The binder covers a patch of strands and neighbouring helices on ferrous iron transport protein A from Epsilonproteobacteria, a surface where nonpolar side chains lie among arginines and acidic residues.

The target sequence is: MKLTDMKISQEGIIKKVTAQEPIRGRLFAMGITKGNRIKLLDHTLKKQTWEVEVEGTRVALRDEEAKAIEVENE

The starting minibinder, 89 residues long, is: GYRLRSYVIERIGKNSEVIALDLVDDETGERVDGIVLRSRETERVHIAVDTADGSYVTRFMRVPASAPSLDVVELIERFLVSQGILPPQ

Predicted starting complex, target first:
């Protein structure tokens, strides 16, 4: 499933990141890469921006970036 | 160089804000977007700015939970000046 399909407070293991460069490289530098755990913390009312936790840090993702993250259920 | 054309502050839940940055180079018409997460719970700000050449700049900074949002914007601008993205002023 995509990160954007997760419930608030749900965690998953990143399966695939389908973003193109330079977005893919930035996500990787933040720890968003295959095999790492990611937690959906919250999102803005209109779901334009997503708050996630990865490797103990909280970051914001734009909707198009969040939609490029595929996660395995946990 | 770029200037900060506008910014938008939007809440996420009780304790976080997203600050979307719109940077523009008036000579070239090039635009650069930034996204900032301010968390009062962790007292940290994460800044991410993509540049037109396909590179990016990111930074974490400490910011007290009590800081007004406009003070956070000022810190962001000072960081961007320090990175050469915005001109000094």
């Amino acid at each position: 499933m995509k990160l954007t399909d997760m419930k608030i407070s749900q965690e998953g293991i990143i399966k695939k990141v389908t973003a193109q460069e330079p977005i893919r490289g930035r996500l990787f530098a933040m720890g968003i890469t295959k095999g790492n755990r990611i937690k959906l913390l919250d999102h803005t009312l209109k779901k334009q921006t997503w708050e996630v936790e990865v490797e103990g840090t909280r970051v914001a993702l734009r909707d198009e970036e969040a939609k490029a993250i595929e996660v395995e259920n946990e | 160089g770029y200037r900060l054309r506008s910014y938008v502050i939007e809440r996420i839940g009780k304790n976080s804000e997203v600050i979307a940055l719109d940077l523009v180079d008036d000579e070239t018409g090039e635009r650069v977007d930034g996204i900032v997460l301010r968390s009062r719970e962790t007292e940290r700000v994460h800044i991410a700015v993509d540049t037109a050449d396909g590179s990016y700049v990111t930074r974490f900074m400490r910011v007290p939970a009590s800081a007004p949002s406009l003070d956070v914007v000022e810190l962001i601008e000072r960081f961007l000046v320090s990175q050469g993205i915005l001109p000094p002023q």

All structures here are computed, and every statement about binding rests on a prediction, not a measurement. Each candidate is compared with its parent, the best design up to that point, and replacements are always in the binder.

E10H is expected to weaken binding severely. In the parent, E10 sits on the first strand and rests against T44 in a target loop. Histidine removes the negative charge and puts a ring in place of a flexible chain. Either could matter, but the variant cannot be placed reliably on the target, so there are no new contacts to judge from.

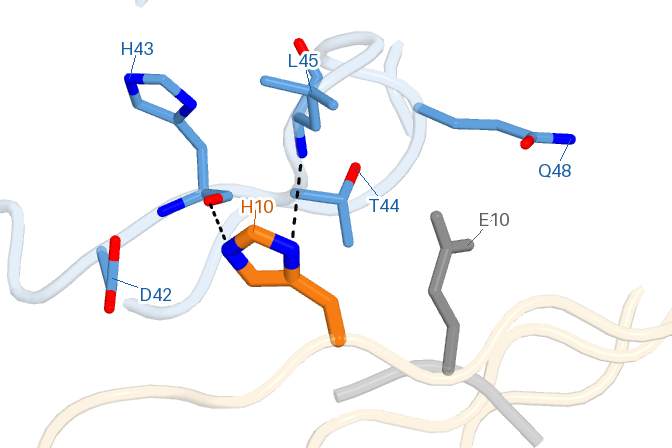
E10H near target H43, T44 and Q48, with the old side chain in gray, the new one in orange and target residues in blue. In every panel, a dashed line is a polar contact in that particular model; a bond that most other predictions lack is treated as absent in the text.

Were the binder to take on I35L, the predicted result would be an improvement in binding. On the third strand, I35 lies against target A60 and R62; leucine keeps both and also reaches target L61. The two side chains are equal in size and similarly nonpolar, so the gain plausibly comes from shape, with leucine branching farther from the backbone. I35L is carried forward.

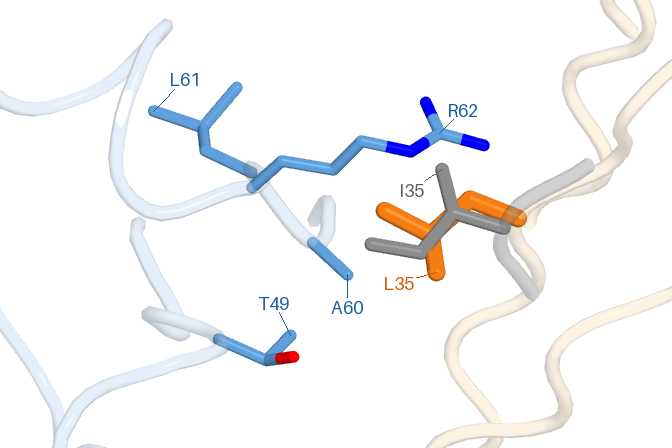
I35L beside target T49, A60, L61 and R62.

Next to the parent, the Y56F/F60I variant is predicted to bind the target better. Both positions are on the fifth strand. In this parent, Y56 hydrogen bonds to the backbone of target P22 and touches P22, G25 and R26 on that helix. Phenylalanine gives up the hydrogen bond and settles against target R26 and A29. Meanwhile I60 meets target T57, where the parent's F60 makes no consistent contact. The hydroxyl seems dispensable in this combination, but neither replacement can be credited alone. Both are kept.

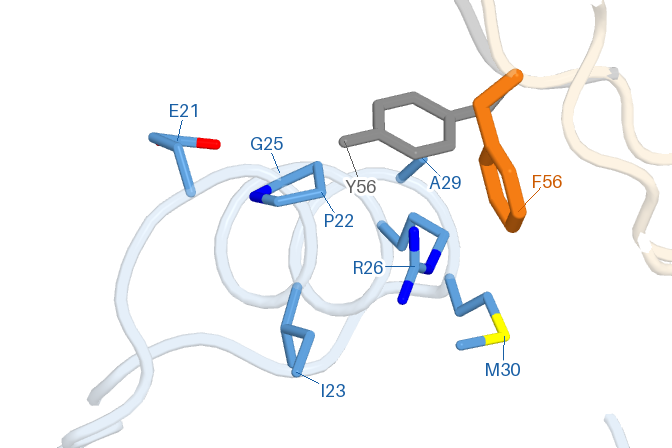
Y56F with target P22, G25, R26 and A29.

The computed verdict on E10R is much worse binding. The glutamate that meets target T44 becomes a longer, positive side chain, and no dependable bound arrangement emerges. Since histidine also fares badly here, losing the glutamate's charge or shape is a likelier explanation than anything peculiar to arginine. E10 stays.

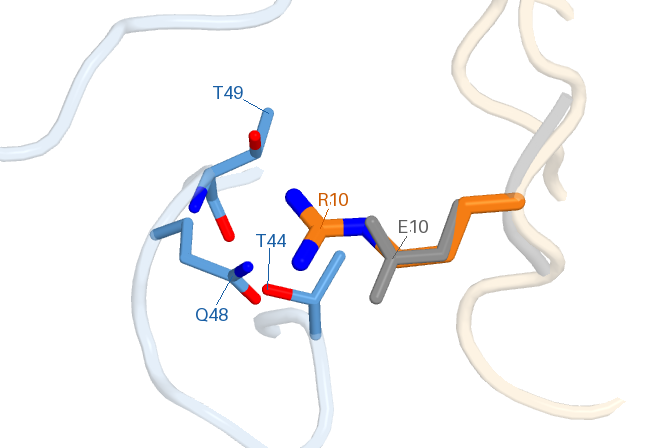
E10R overlaid on the parent's pose, near target T44, Q48 and T49.

Going by the prediction, F56E probably leaves the binder holding the target far less tightly. F56 offers a flat, nonpolar face to target R26 and A29, while the glutamate variant has no trustworthy position on the target. An acid beside an arginine may look attractive, but the likely lesson is that this spot favors a ring lying along the helix over a possible charge pair.

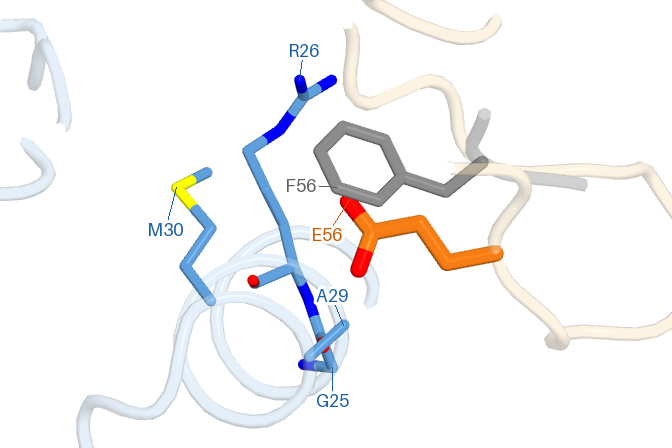
F56E alongside target G25, R26, A29 and M30.

V18L/T42Y is expected to weaken binding sharply. The parent's V18, on the second strand, touches target T49, and its loop residue T42 leans on target R58. Both replacements add bulk, so crowding is a reasonable guess. However, the modelled complex is too uncertain to show it, and the blame cannot be divided between them.

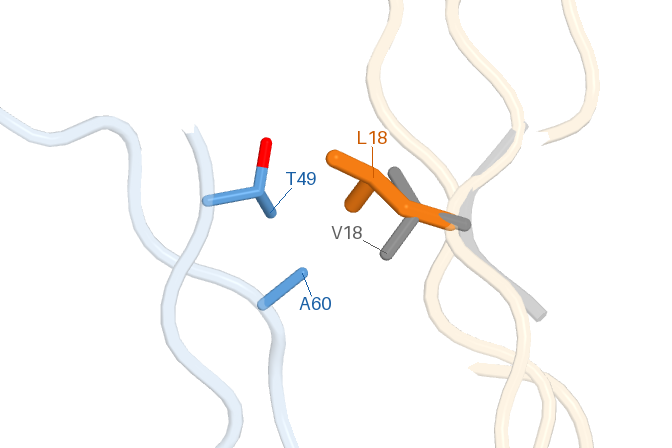
V18L superimposed on the parent's pose, with target T49 and A60.

With E41K/D50E, the predicted result would be a large loss of binding. In the parent, loop residue E41 forms a salt bridge with target R58, and D50 on the fourth strand forms one with target R26. Lysine would put a positive charge by an arginine, while glutamate keeps the charge at 50 but pushes it farther out. The reversal is the more obvious suspect, though neither replacement is tested alone and the variant's placement is unresolved.

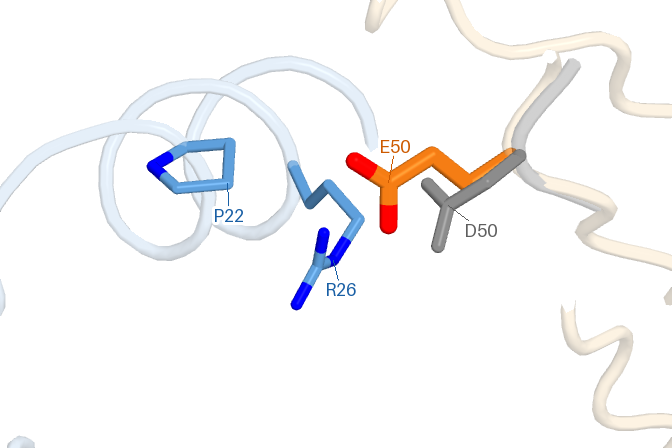
D50E laid over the parent's pose, near target P22 and R26.

Compared with the parent, the L35W variant is modelled as binding far worse. L35 fits against target A60, L61 and R62. Tryptophan still touches A60 and R62 and even hydrogen bonds to the A60 backbone, but it loses L61, and elsewhere binder I60 parts from target T57. That second loss suggests the large ring shifts how the binder sits, at a cost the new hydrogen bond does not repay. Leucine remains.

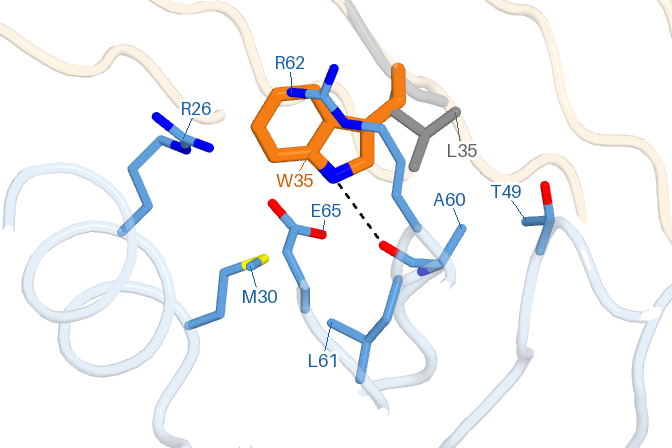
L35W among target T49, A60, L61 and R62.

For E10F/H46M, the predicted verdict is greatly worsened binding. Besides replacing the glutamate next to target T44, this candidate alters the fourth strand, where H46 lies against target M30 and V59. Methionine looks a fair match for those nonpolar partners, but there is no credible docked structure to check. Other replacements of E10 are damaging by themselves, so this result says little about H46M alone.

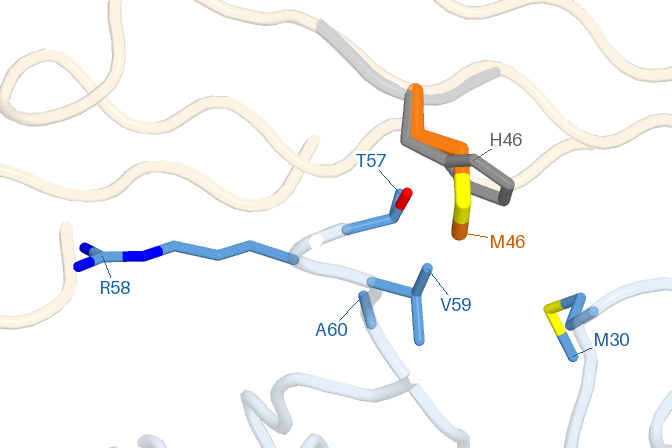
H46M placed on the parent's pose, with target M30, T57 and V59.

S39D probably leaves the binder attached much less tightly, according to the prediction. S39, on the third strand, only grazes target R58, and aspartate might seem ready to pair with that arginine. Instead, the variant finds no convincing way to sit on the target. The serine's slight contact does not explain this; repulsion from target E51 or the binder's own E41 is one possibility.

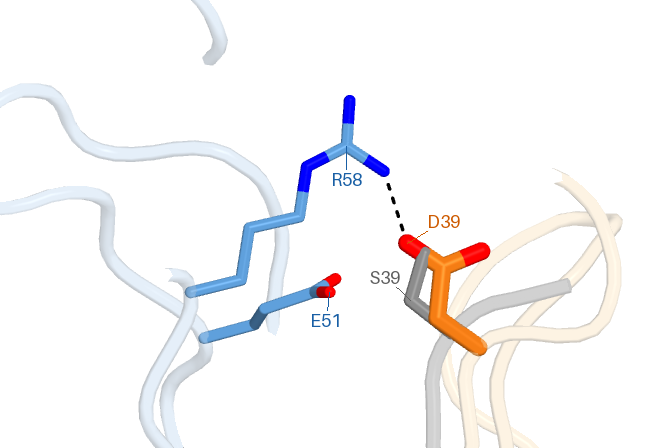
S39D with target E51 and R58.

I12A is expected to weaken binding greatly. From the first strand, I12 spans target D42, H43, T44 and E51, a reminder that polar residues also offer carbon surfaces for packing. Alanine is presumably too short to cover that patch, although the variant's own contacts cannot be assigned with confidence.

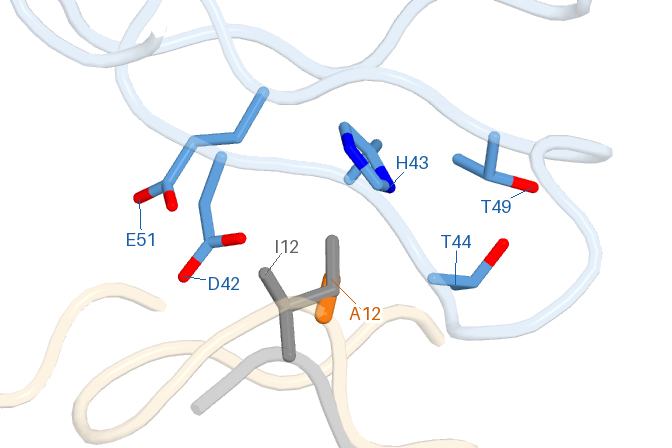
I12A overlaid on the parent's pose, against target D42, H43, T44 and E51.

Were H46E introduced, the computed result would be a heavy loss of binding. The histidine's partners, target M30 and V59, are nonpolar and could do little to compensate a carboxylate for losing its surrounding water. That is an inference from the parent, since the variant's binding geometry is uncertain.

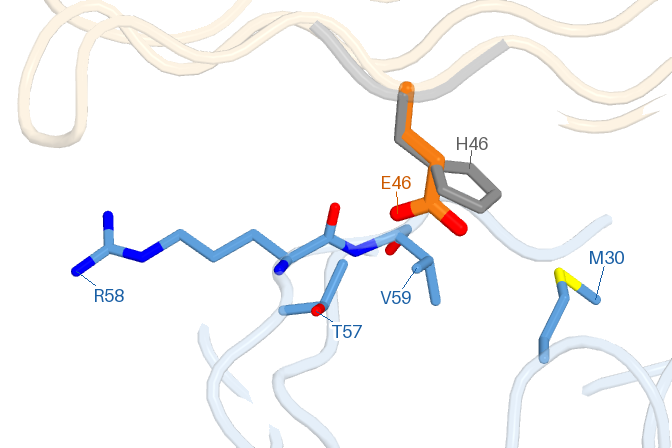
H46E set on the parent's pose, near target M30, R58 and V59.

Set against the parent, the H46F variant is predicted to bind far worse. Phenylalanine ought to suit target M30 and V59 if a nonpolar surface were all they needed, yet no reliable complex results. Taken with H46E, this suggests that the site depends on histidine's particular size and polarity. H46 is retained.

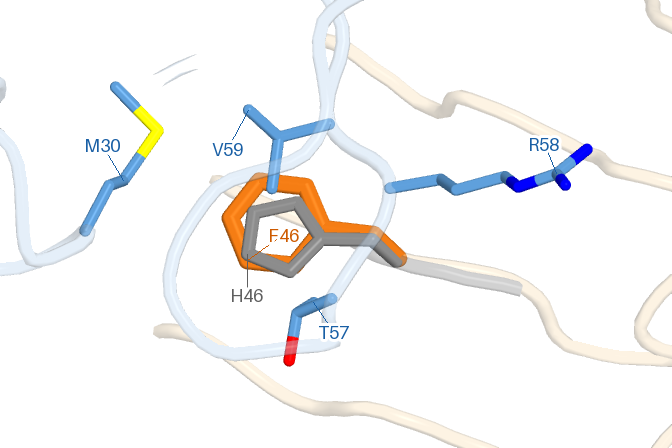
H46F superimposed on the parent's pose, beside target M30, T57 and V59.

The modelled verdict on T51L is improved binding. Neither threonine nor leucine at this fourth-strand position keeps up any contact with the target, and the differences appear elsewhere. Binder L35 now also touches target T49, and binder D50 gains a salt bridge with target R62, while coming close to the like charge of target E65. The effect appears indirect, perhaps a small adjustment of the binder's sheet or its seating. T51L joins the parent.

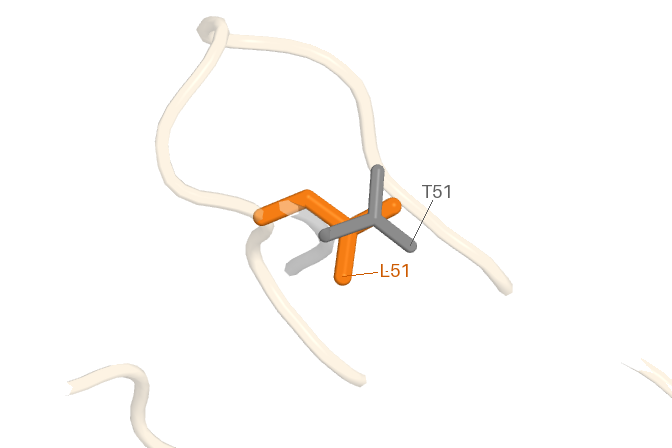
T51L, with no target residue near enough to be drawn.

On the computed evidence, V18S probably leaves the binder gripping the target far more loosely. Valine rests on target T49, whereas the smaller, polar serine gives no well-defined complex. Lost packing could be responsible, as could losing valine's preference for strands. The earlier V18L/T42Y result is compatible with a narrow size requirement here but does not establish one.

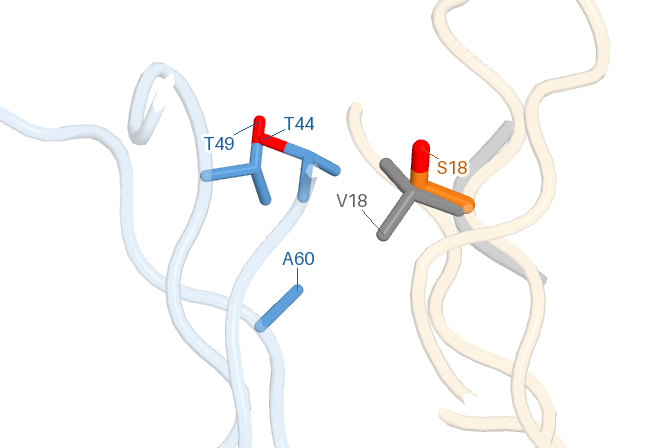
V18S laid over the parent's pose, with target T44, T49 and A60.

D50H is expected to weaken binding drastically. In the parent, D50 lies against target R26 and forms salt bridges with both R26 and R62. Histidine would relieve any repulsion from target E65, but it cannot supply a negative charge to the arginines. The variant's position on the target is left in doubt, and the natural reading is that the salt bridges outweigh the nearby acid.

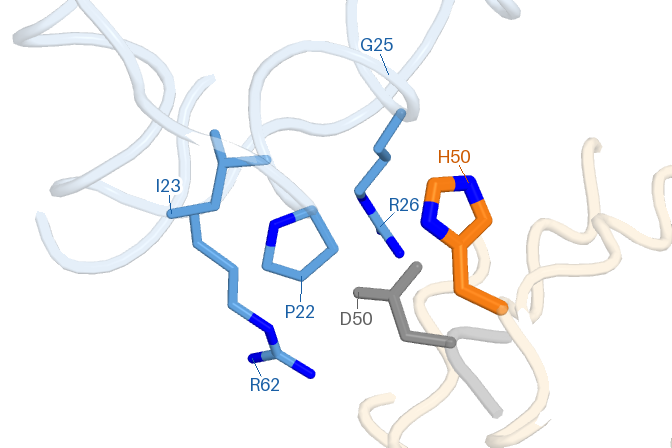
D50H near target P22, R26 and R62.

The best design overall is I35L/T51L/Y56F/F60I, which is predicted to bind far better than the start and has a confidently modelled interface.

Its sequence is: GYRLRSYVIERIGKNSEVIALDLVDDETGERVDGLVLRSRETERVHIAVDLADGSFVTRIMRVPASAPSLDVVELIERFLVSQGILPPQ

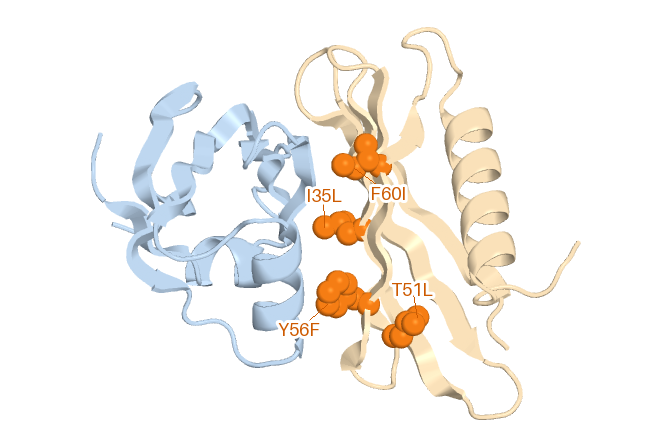
The whole final complex, with the target in pale blue, the binder in pale orange and the side chains that differ from the start as orange spheres.

For this target, the predictions favor medium-sized nonpolar side chains against its strands. Binder L35 covers target T49, A60, L61 and R62, where leucine does better than either isoleucine or tryptophan. Binder I12 covers the patch around target H43, and binder V18 meets target T49. Binder L37, lying across target E51 and R58 through A60, and binder S16, hydrogen bonded to target E51, also belong to the modelled interface, though neither is varied.

Toward the target's helix, the predictions favor histidine at binder position 46, by target M30, and an aromatic ring at 56, by target R26 and A29. F56 and I60 are supported as a pair, and L51 seems to help from outside the contact surface. Acids are favored at binder position 50, between target R26 and R62, and at 10, by target T44. The case for binder E41 opposite target R58 is less direct, resting on its salt bridge and a double replacement.

The predictions argue against shrinking binder positions 12 or 18, putting a bulky ring at 35, exchanging H46 for glutamate or phenylalanine, and removing the existing interface acids. They also disfavor new acids at 39 and 56, so a nearby target arginine is not reason enough to add a negative charge.